# Shaping a minibinder against a trafficking protein particle complex subunit

The starting design is an 81-residue minibinder with two helices joined by a loop, and its target is a trafficking protein particle complex subunit. All structures and outcomes here are a model's predictions, untested by experiment.

Target sequence: MAVCIAVIAKENYPLYIKSIPTENELKFHYTVHTSLDVVDEKISAMGKALVDQRELYLGLLYPTEDYKVYGYVTNSKVKFVMVVDSSNTALRDNEIRSMFRKLHNSYTDVMCNPFYNPGDQIQSRAFDNTVTSMMVQVC

Starting design: SKEEIIKYLKRFLKRYKEFSRDMLSDIKQVIDIAEENKENNDYYGLSEEELKAKKKKYKFNKILYKIVITITKILIIILEA

The two are predicted to dock like this:
Amino acid sequence: MAVCIAVIAKENYPLYIKSIPTENELKFHYTVHTSLDVVDEKISAMGKALVDQRELYLGLLYPTEDYKVYGYVTNSKVKFVMVVDSSNTALRDNEIRSMFRKLHNSYTDVMCNPFYNPGDQIQSRAFDNTVTSMMVQVC
Amino acid sequence: SKEEIIKYLKRFLKRYKEFSRDMLSDIKQVIDIAEENKENNDYYGLSEEELKAKKKKYKFNKILYKIVITITKILIIILEA
């Protein structure tokens, strides 16, 4: 399934990161960190097109040795990064886009909580459950 | 001191305006995507119940942010007088 999901503040620091299996955690943190340069490059390249986009799904940012890295950006420039095992041919572009939409919705529910302090790590159990469900399921 | 409190409130007001704008934009984006996919299965959007709840949260947060901003502005005016 997805082996890593990250939510990155517009200031490029992580608000949430989860990976499976946990022994590869440093590898996925590195992958996510390096993907931010590609995200910023794609945003810059889209310049004019950003005005007309309702949704900024970046698609495949780049493949690595064993993984494919996908990106998505919200209106407020929060970034979602999803790392998928390259061997997983069951997840198509449309399904990755749908997973990002679920993540986006869950993220806004965290933001709607009046007790959430902007800029803090995401500690919502509901959000974590949504991420875990997406990582272990095909759909 | 009074001057320190005014300085703090002005910094808070600037940051809170930016936060409120960003959050409302992200929530509105979810609502807009869901409205476009209303006729599709839930995989691309929210259920009708979820969409109603999200719209209610949007309206509530919009009012809340406006109230906080207005109160902060009034406090600054009072303290500067």
């Amino acid at each position: 399934m997805a082996v890593c999901i990250a939510v990155i503040a517009k200031e490029n620091y992580p608000l949430y990161i989860k990976s499976i299996p946990t022994e590869n955690e440093l590898k996925f943190h590195y992958t996510v960190h390096t993907s931010l340069d590609v995200v910023d490059e794609k945003i810059s390249a889209m310049g004019k097109a950003l005005v007309d986009q309702r949704e900024l799904y970046l698609g495949l940012l780049y493949p690595t040795e064993d993984y494919k890295v996908y990106g998505y950006v919200t209106n407020s420039k929060v970034k979602f990064v999803m790392v998928v095992d390259s061997s997983n041919t069951a997840l198509r572009d449309n399904e990755i886009r749908s997973m990002f939409r679920k993540l986006h919705n869950s993220y806004t529910d965290v933001m709607c909580n009046p007790f959430y302090n902007p800029g803090d790590q995401i500690q919502s159990r509901a959000f974590d459950n949504t991420v875990t469900s997406m990582m272990v399921q095909v759909c | 001191s009074k001057e320190e409190i005014i300085k703090y409130l002005k910094r808070f007001l600037k940051r809170y305006k930016e936060f409120s704008r960003d959050m409302l934009s992200d929530i509105k984006q979810v609502i807009d995507i869901a409205e476009e996919n209303k006729e599709n299965n839930d995989y691309y959007g929210l259920s009708e119940e979820e969409l109603k709840a999200k719209k209610k949260k949007y309206k509530f947060n919009k009012i809340l942010y406006k109230i906080v901003i207005t109160i902060t502005k009034i406090l600054i005016i009072i303290l500067e007088a």

The binder's first helix makes most of the contacts. At its middle, Asp26 and Gln29 hydrogen-bond with the target loop around Asn75, while Met23, Ile27 and Val30 lie against the target helix spanning His104 to Cys112. The binder's loop rests near target Arg101 and Asn105, and Lys54 and Lys57 of its second helix pair with target Asp109.

Each trial substitutes binder residues in the working design, the best so far, and only an improvement is carried forward.

Trial 1. Gln29→Leu/Leu46→Asn replaces a glutamine that hydrogen-bonds to target Arg54 and Asn75, and a loop leucine resting on target Asn105. This binder's predicted association is disfavored relative to the starting design. Asn46 gains a hydrogen bond to target Asn105, but Leu29 can only lean against the target, so the lost glutamine bonds may be the cost.

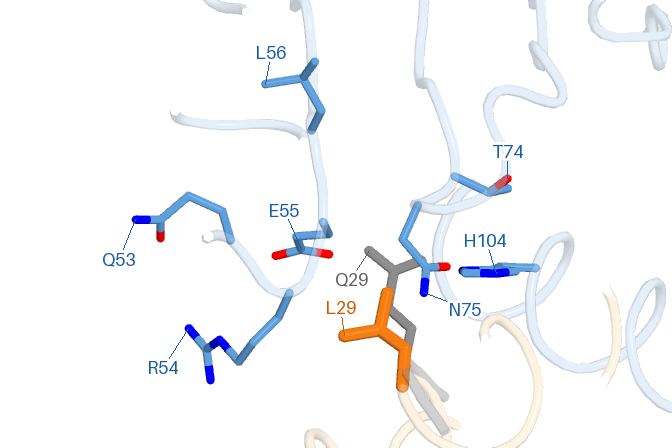
Gln29→Leu near target Arg54, Glu55 and Asn75, with the old side chain gray, the new one orange and target residues blue. Here and below, any dashes link polar atoms that lie close in one sampled model; the discussion ignores those that don't recur across predictions.

Trial 2. Tyr44→Phe/Lys54→Gly alters a loop tyrosine lying on target Arg101 and a lysine bonded to target Asn105, Thr108 and Asp109. Predicted affinity is essentially unaltered. Phe44 touches target Arg101 and His104, while Gly54 makes no lasting contact. Either the lysine's bonds are dispensable, or new contacts, including one from binder Lys57 to target Thr108, compensate.

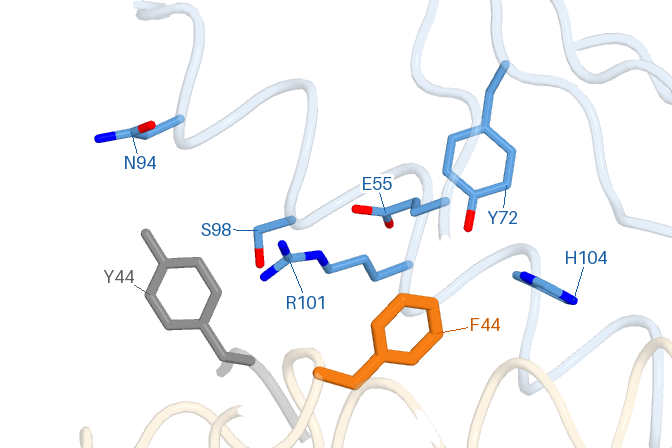
Tyr44→Phe near target Arg101 and His104.

Trial 3. Phe19→His/Asn37→Asp changes two first-helix residues, one against target Pro118 and one grazing target Arg101. Grafting the pair on improves the modelled grip, and both are kept. His19 hydrogen-bonds to the backbone of target Met111 while still touching Pro118, and Asp37 forms a salt bridge with target Arg101. Each finds a complementary polar partner, so either could explain the gain.

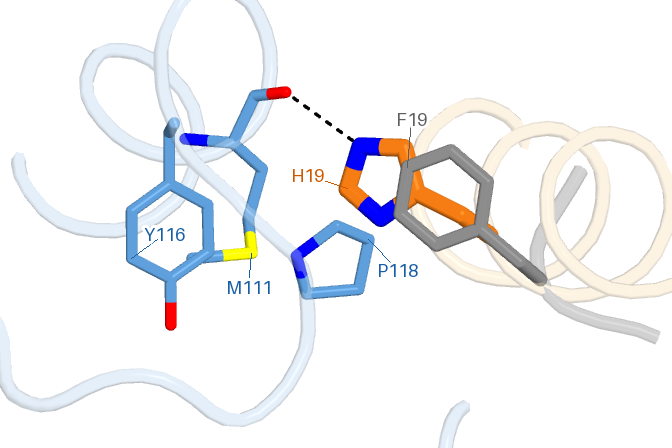
Phe19→His near target Met111, Tyr116 and Pro118.

Trial 4. Arg15→Gln/Gln29→Glu replaces an arginine bonded to the backbone of target Pro118 and the glutamine bonded to target Arg54 and Asn75. Association is predicted to be less favorable than for the working design. Gln15 loses contact, and Glu29 keeps only the hydrogen bond to the target's Asn75 backbone. A charged glutamate side chain cannot donate hydrogen bonds as glutamine does, which may matter here.

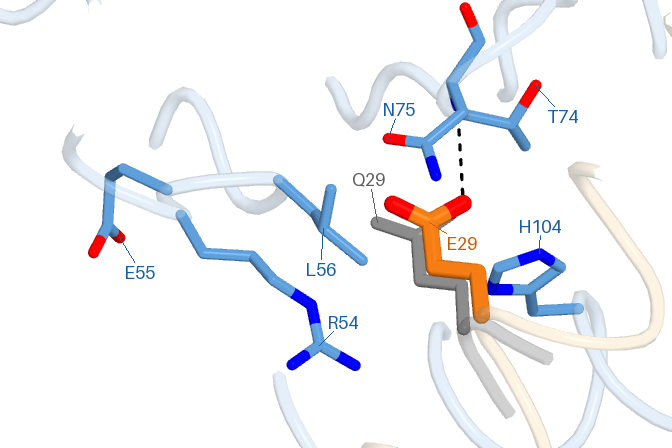
Gln29→Glu near target Arg54, Asn75 and His104.

Trial 5. Tyr16→Leu/Ile33→Leu changes a first-helix tyrosine with no stable contact and an isoleucine against target Glu55 and Arg101. Predicted affinity improves, and both leucines join the working design. Leu16 reaches target Pro114, while Leu33 adds contact with target Arg54 and a backbone hydrogen bond to Arg101. Binder Met23 also gains target Tyr107 and Thr108, suggesting that the whole helix seats better.

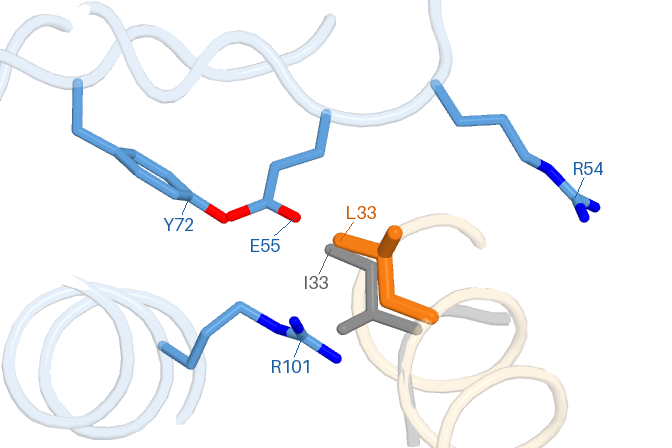
Ile33→Leu near target Arg54, Glu55 and Arg101.

Trial 6. Lys28→Gln/Leu33→Ile alters a lysine that makes no lasting contact and the leucine beside target Arg54, Glu55 and Arg101. The pair greatly loosens the modelled grip. Ile33 keeps those neighbors but loses the backbone hydrogen bond, and binder Leu16 and Met23 shed their recent gains. Isoleucine branches close to the backbone and may shift the helix, though Gln28 could also contribute.

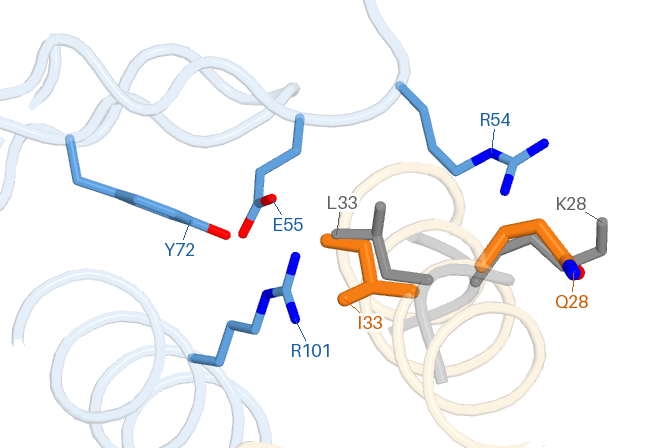
Leu33→Ile and Lys28→Gln, with target Arg54, Glu55 and Arg101.

Trial 7. Met23→Trp/Asp26→Ser replaces the methionine nestled among target Tyr107, Thr108, Met111 and Cys112, and the aspartate bonded to target Thr74, Asn75 and Ser76. Predicted association is strongly disfavored. Trp23 touches target Met111 and Pro114, and Ser26 bonds only to target His104. Serine is probably too short to sustain the aspartate's network, and tryptophan may be too bulky for the methionine's place.

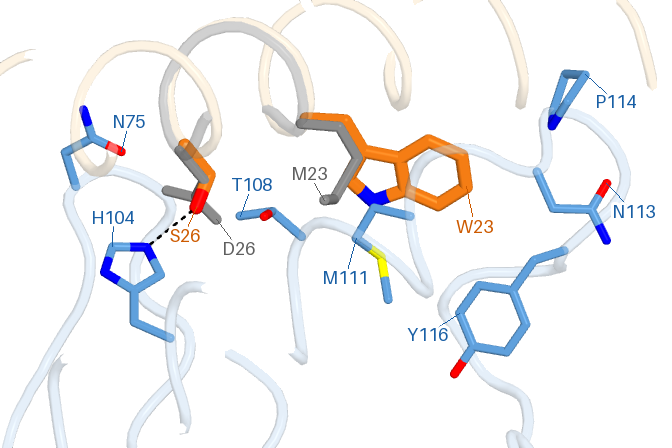
Asp26→Ser and Met23→Trp near target Asn75, His104, Met111 and Pro114.

Trial 8. Gly45→Phe/Ile77→Lys changes a loop glycine that skims target Ser98, Arg101 and Lys102, and a second-helix isoleucine outside the interface. Computed affinity stays about the same, so neither is kept. Phe45 lies against target Arg101 and Lys102, and Lys77 finds no partner. Hydrogen bonds lost from binder Leu33 and Tyr44 may offset the ring's new contacts.

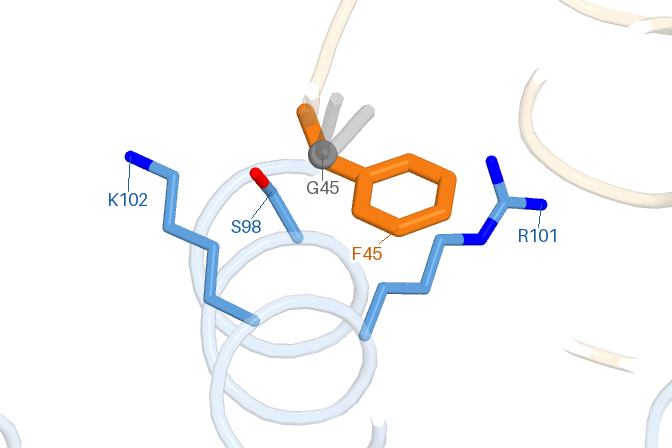
Gly45→Phe near target Ser98, Arg101 and Lys102.

Trial 9. His19→Phe/Leu33→Ile replaces the histidine, now bonded to the backbone of target Met111 and Asn113, and the leucine beside target Arg54, Glu55 and Arg101. Grafting these on loosens the predicted grip. Phe19 touches target Met111 and Pro118, but its ring cannot make the histidine's bonds. Ile33 loses target Arg54 and the bond to Arg101, so both substitutions plausibly contribute.

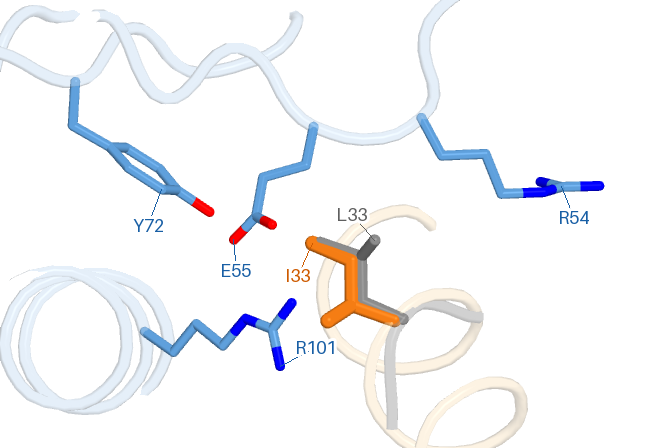
Leu33→Ile beside target Arg54, Glu55, Tyr72 and Arg101.

Trial 10. Asp26→Thr/Leu46→Asn changes the aspartate bonded to target Thr74, Asn75 and Ser76, and the leucine on target Asn105. The model strongly disfavors this binder's association. Thr26 rests against target Tyr107 and Thr108, and Asn46 holds no contact. Loss of the aspartate's hydrogen bonds is a likely cause, as in trial 7.

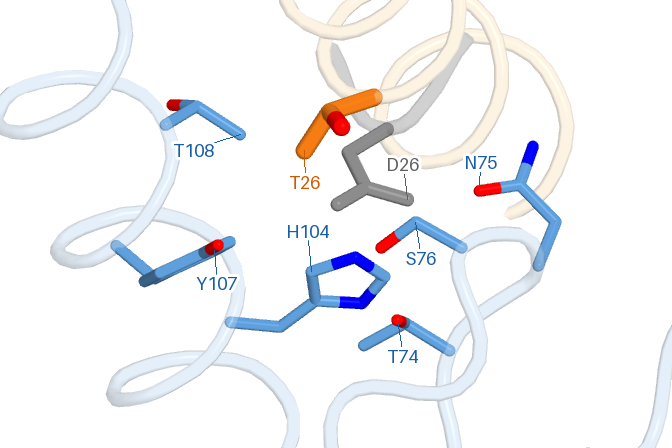
Asp26→Thr near target Thr74, Ser76, Tyr107 and Thr108.

Trial 11. Leu16→Pro/Asp32→Glu alters the leucine on target Pro114 and an aspartate that brushes target Arg54. Predicted affinity is severely compromised. Neither new residue keeps a contact, and binder Met23 loses target Tyr107 and Thr108. Proline lacks the backbone amide hydrogen that a helix relies on, so it may distort the first helix.

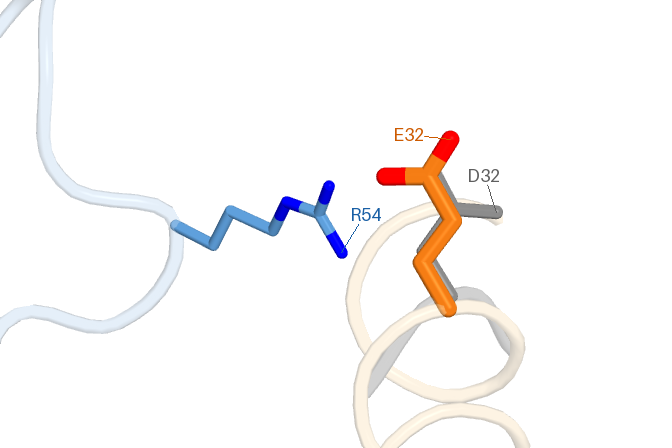
Asp32→Glu near target Arg54.

Trial 12. Gly45→Phe/Asn61→Gln changes the glycine skimming target Ser98, Arg101 and Lys102, and a second-helix asparagine against target Cys112. The pair tightens the modelled grip and is carried forward. Phe45 again lies on target Arg101 and Lys102, while Gln61 adds a hydrogen bond to the target's Cys112 backbone. Since Phe45 brings no net gain in trial 8, glutamine's longer reach is the likelier explanation, though it is not tested alone.

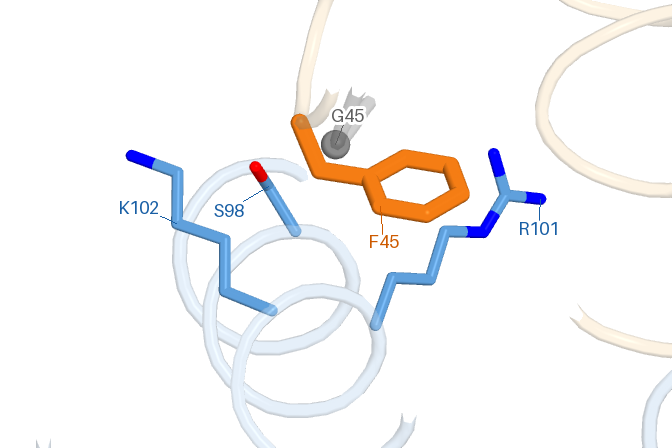
Gly45→Phe beside target Ser98, Arg101 and Lys102.

Trial 13. Asp26→Leu/Leu46→Tyr replaces the aspartate bonded to target Thr74, Asn75 and Ser76, and a leucine now only grazing target Asn105. Predicted association is far less favorable than for the working design. Leu26 touches target Thr74, Ser76, Tyr107, Thr108 and Met111, and Tyr46 hydrogen-bonds to target Asn105. Even broad nonpolar contact seems unable to replace the aspartate, perhaps because it leaves the target's polar groups without partners.

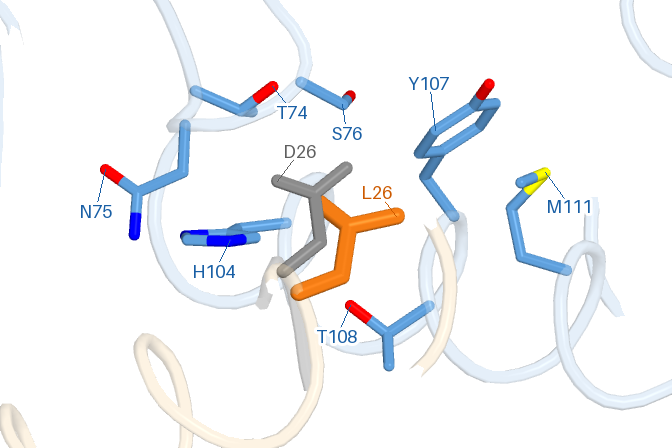
Asp26→Leu near target Thr74, Ser76, Tyr107 and Met111.

Trial 14. Arg15→Gln/Phe45→Asp changes the arginine contacting target Asn117 and Pro118, and the ring on target Arg101 and Lys102. Computed affinity is compromised. Neither new residue holds a contact, and Asp45 forms no salt bridge with those basic target residues. This spot may suit a ring lying along their long side chains better than a short acid.

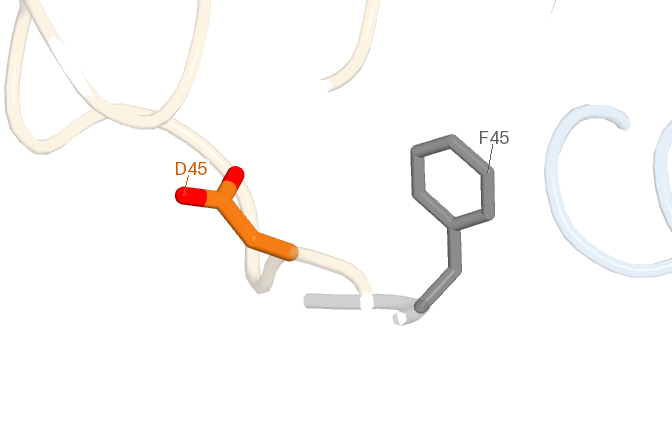
Phe45→Asp, with the earlier binder laid onto the new pose.

Trial 15. Lys54→Asn/Gln61→Leu replaces the lysine bonded to target Asn105, Thr108 and Asp109, and the glutamine bonded to target Cys112. Together they loosen the predicted grip. Asn54 bonds only to target Asn105, and Leu61 touches target Cys112 without a hydrogen bond. Because trial 2 tolerates losing the lysine, the glutamine's bond may be the greater loss.

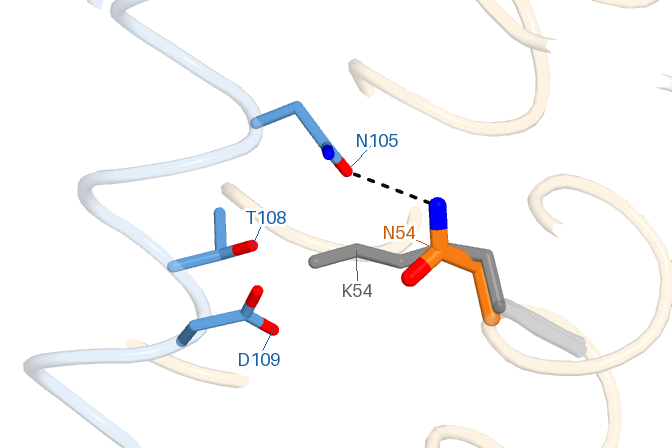
Lys54→Asn near target Asn105, Thr108 and Asp109.

Trial 16. Phe12→Tyr/Asp37→Gly alters a first-helix ring against target Phe115 and the aspartate paired with target Arg101. This binder's modelled association is disfavored. Neither replacement keeps a contact. An aromatic contact and a salt bridge disappear at opposite ends of the interface, and either loss could be responsible.

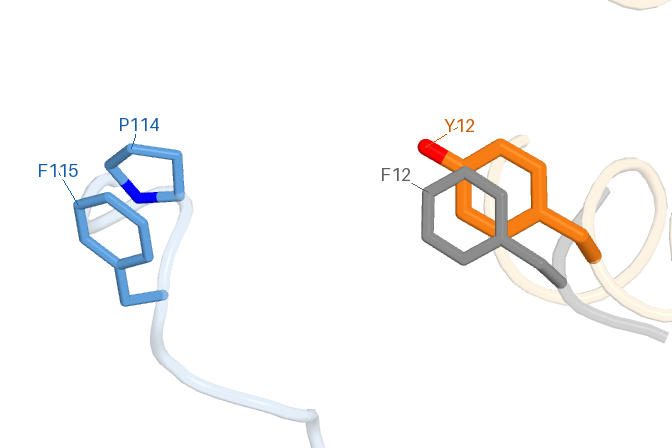
Phe12→Tyr near target Pro114 and Phe115.

Trial 17. Lys38→Leu/Tyr65→Asn changes a lysine with no stable contact and a second-helix tyrosine that lies on target Pro114 and bonds to the Cys112 backbone. Predicted affinity falls. Neither new residue engages the target, and asparagine is probably too short to span the gap that tyrosine fills.

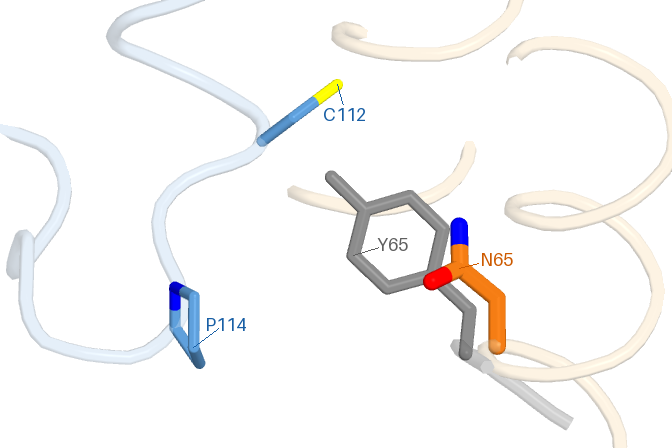
Tyr65→Asn near target Cys112 and Pro114.

Trial 18. Lys57→Leu/Tyr65→Asn replaces a lysine paired with target Asp109 and the same tyrosine at target Cys112 and Pro114. Grafting these on weakens the computed grip. Leu57 trades the salt bridge for contact with target Cys112, and Asn65 again has no partner. The shared substitution points toward the tyrosine's loss, without excluding a role for the salt bridge.

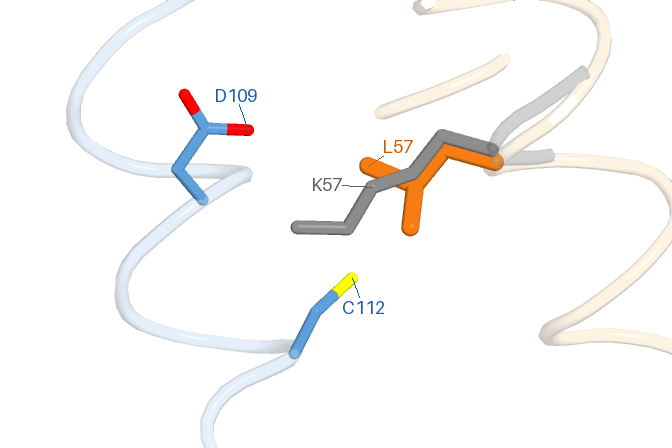
Lys57→Leu near target Asp109 and Cys112.

Trial 19. Arg15→Gln/Phe45→Tyr changes the arginine at target Asn117 and Pro118, and the ring on target Arg101 and Lys102. Predicted association is on par with the working design, which stays as it is. Tyr45 preserves the ring's contacts, and Gln15 still touches target Pro118. The arginine therefore appears replaceable, suggesting that Glu29 and Asp45 weigh more in trials 4 and 14.

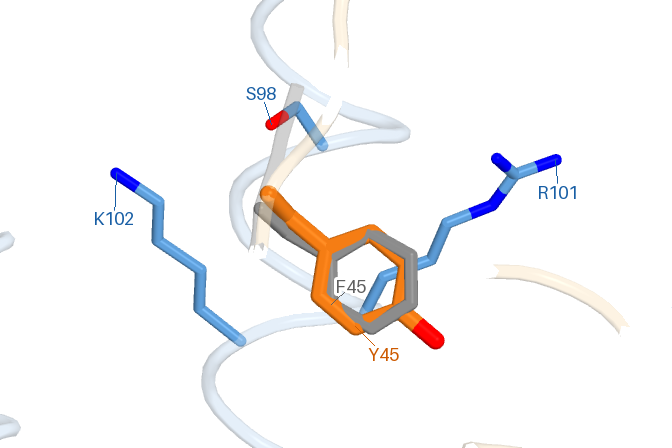
Phe45→Tyr near target Ser98, Arg101 and Lys102.

The best design carries Tyr16→Leu/Phe19→His/Ile33→Leu/Asn37→Asp/Gly45→Phe/Asn61→Gln, from trials 3, 5 and 12. It is predicted to bind far better than the starting design, and its interface is modelled with confidence.

Final design: SKEEIIKYLKRFLKRLKEHSRDMLSDIKQVIDLAEEDKENNDYYFLSEEELKAKKKKYKFQKILYKIVITITKILIIILEA

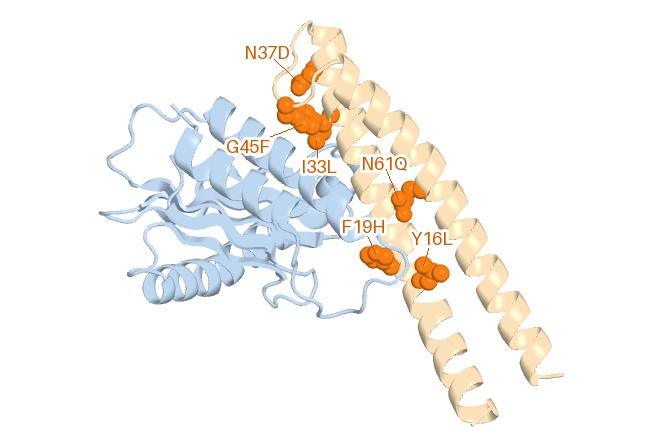
The final complex, with the target pale blue, the binder pale orange and the side chains that differ from the start as orange spheres.

Most consistently, the predictions favor a polar center on the binder: aspartate at position 26 to hydrogen-bond with target Thr74, Asn75 and Ser76, and glutamine at 29 for target Arg54 and Asn75. Around it they favor nonpolar side chains of the right shape, with Met23 on the target helix, Leu33 by target Glu55 and Arg101, and Phe12 and Leu16 on target Phe115 and Pro114. They also favor side chains that can hydrogen-bond to the target backbone from Met111 to Asn113, as binder His19, Gln61 and Tyr65 do, and an acid at 37 facing target Arg101. Either phenylalanine or tyrosine suits binder position 45, and positions 15 and 54 appear more forgiving.

The predictions disfavor designs with serine, threonine or leucine at binder position 26, leucine or glutamate at 29, tryptophan at 23, proline at 16, isoleucine at 33, aspartate at 45, leucine at 61 or asparagine at 65. Because the substitutions come in pairs, these preferences are firmest where several trials agree, above all in keeping Asp26.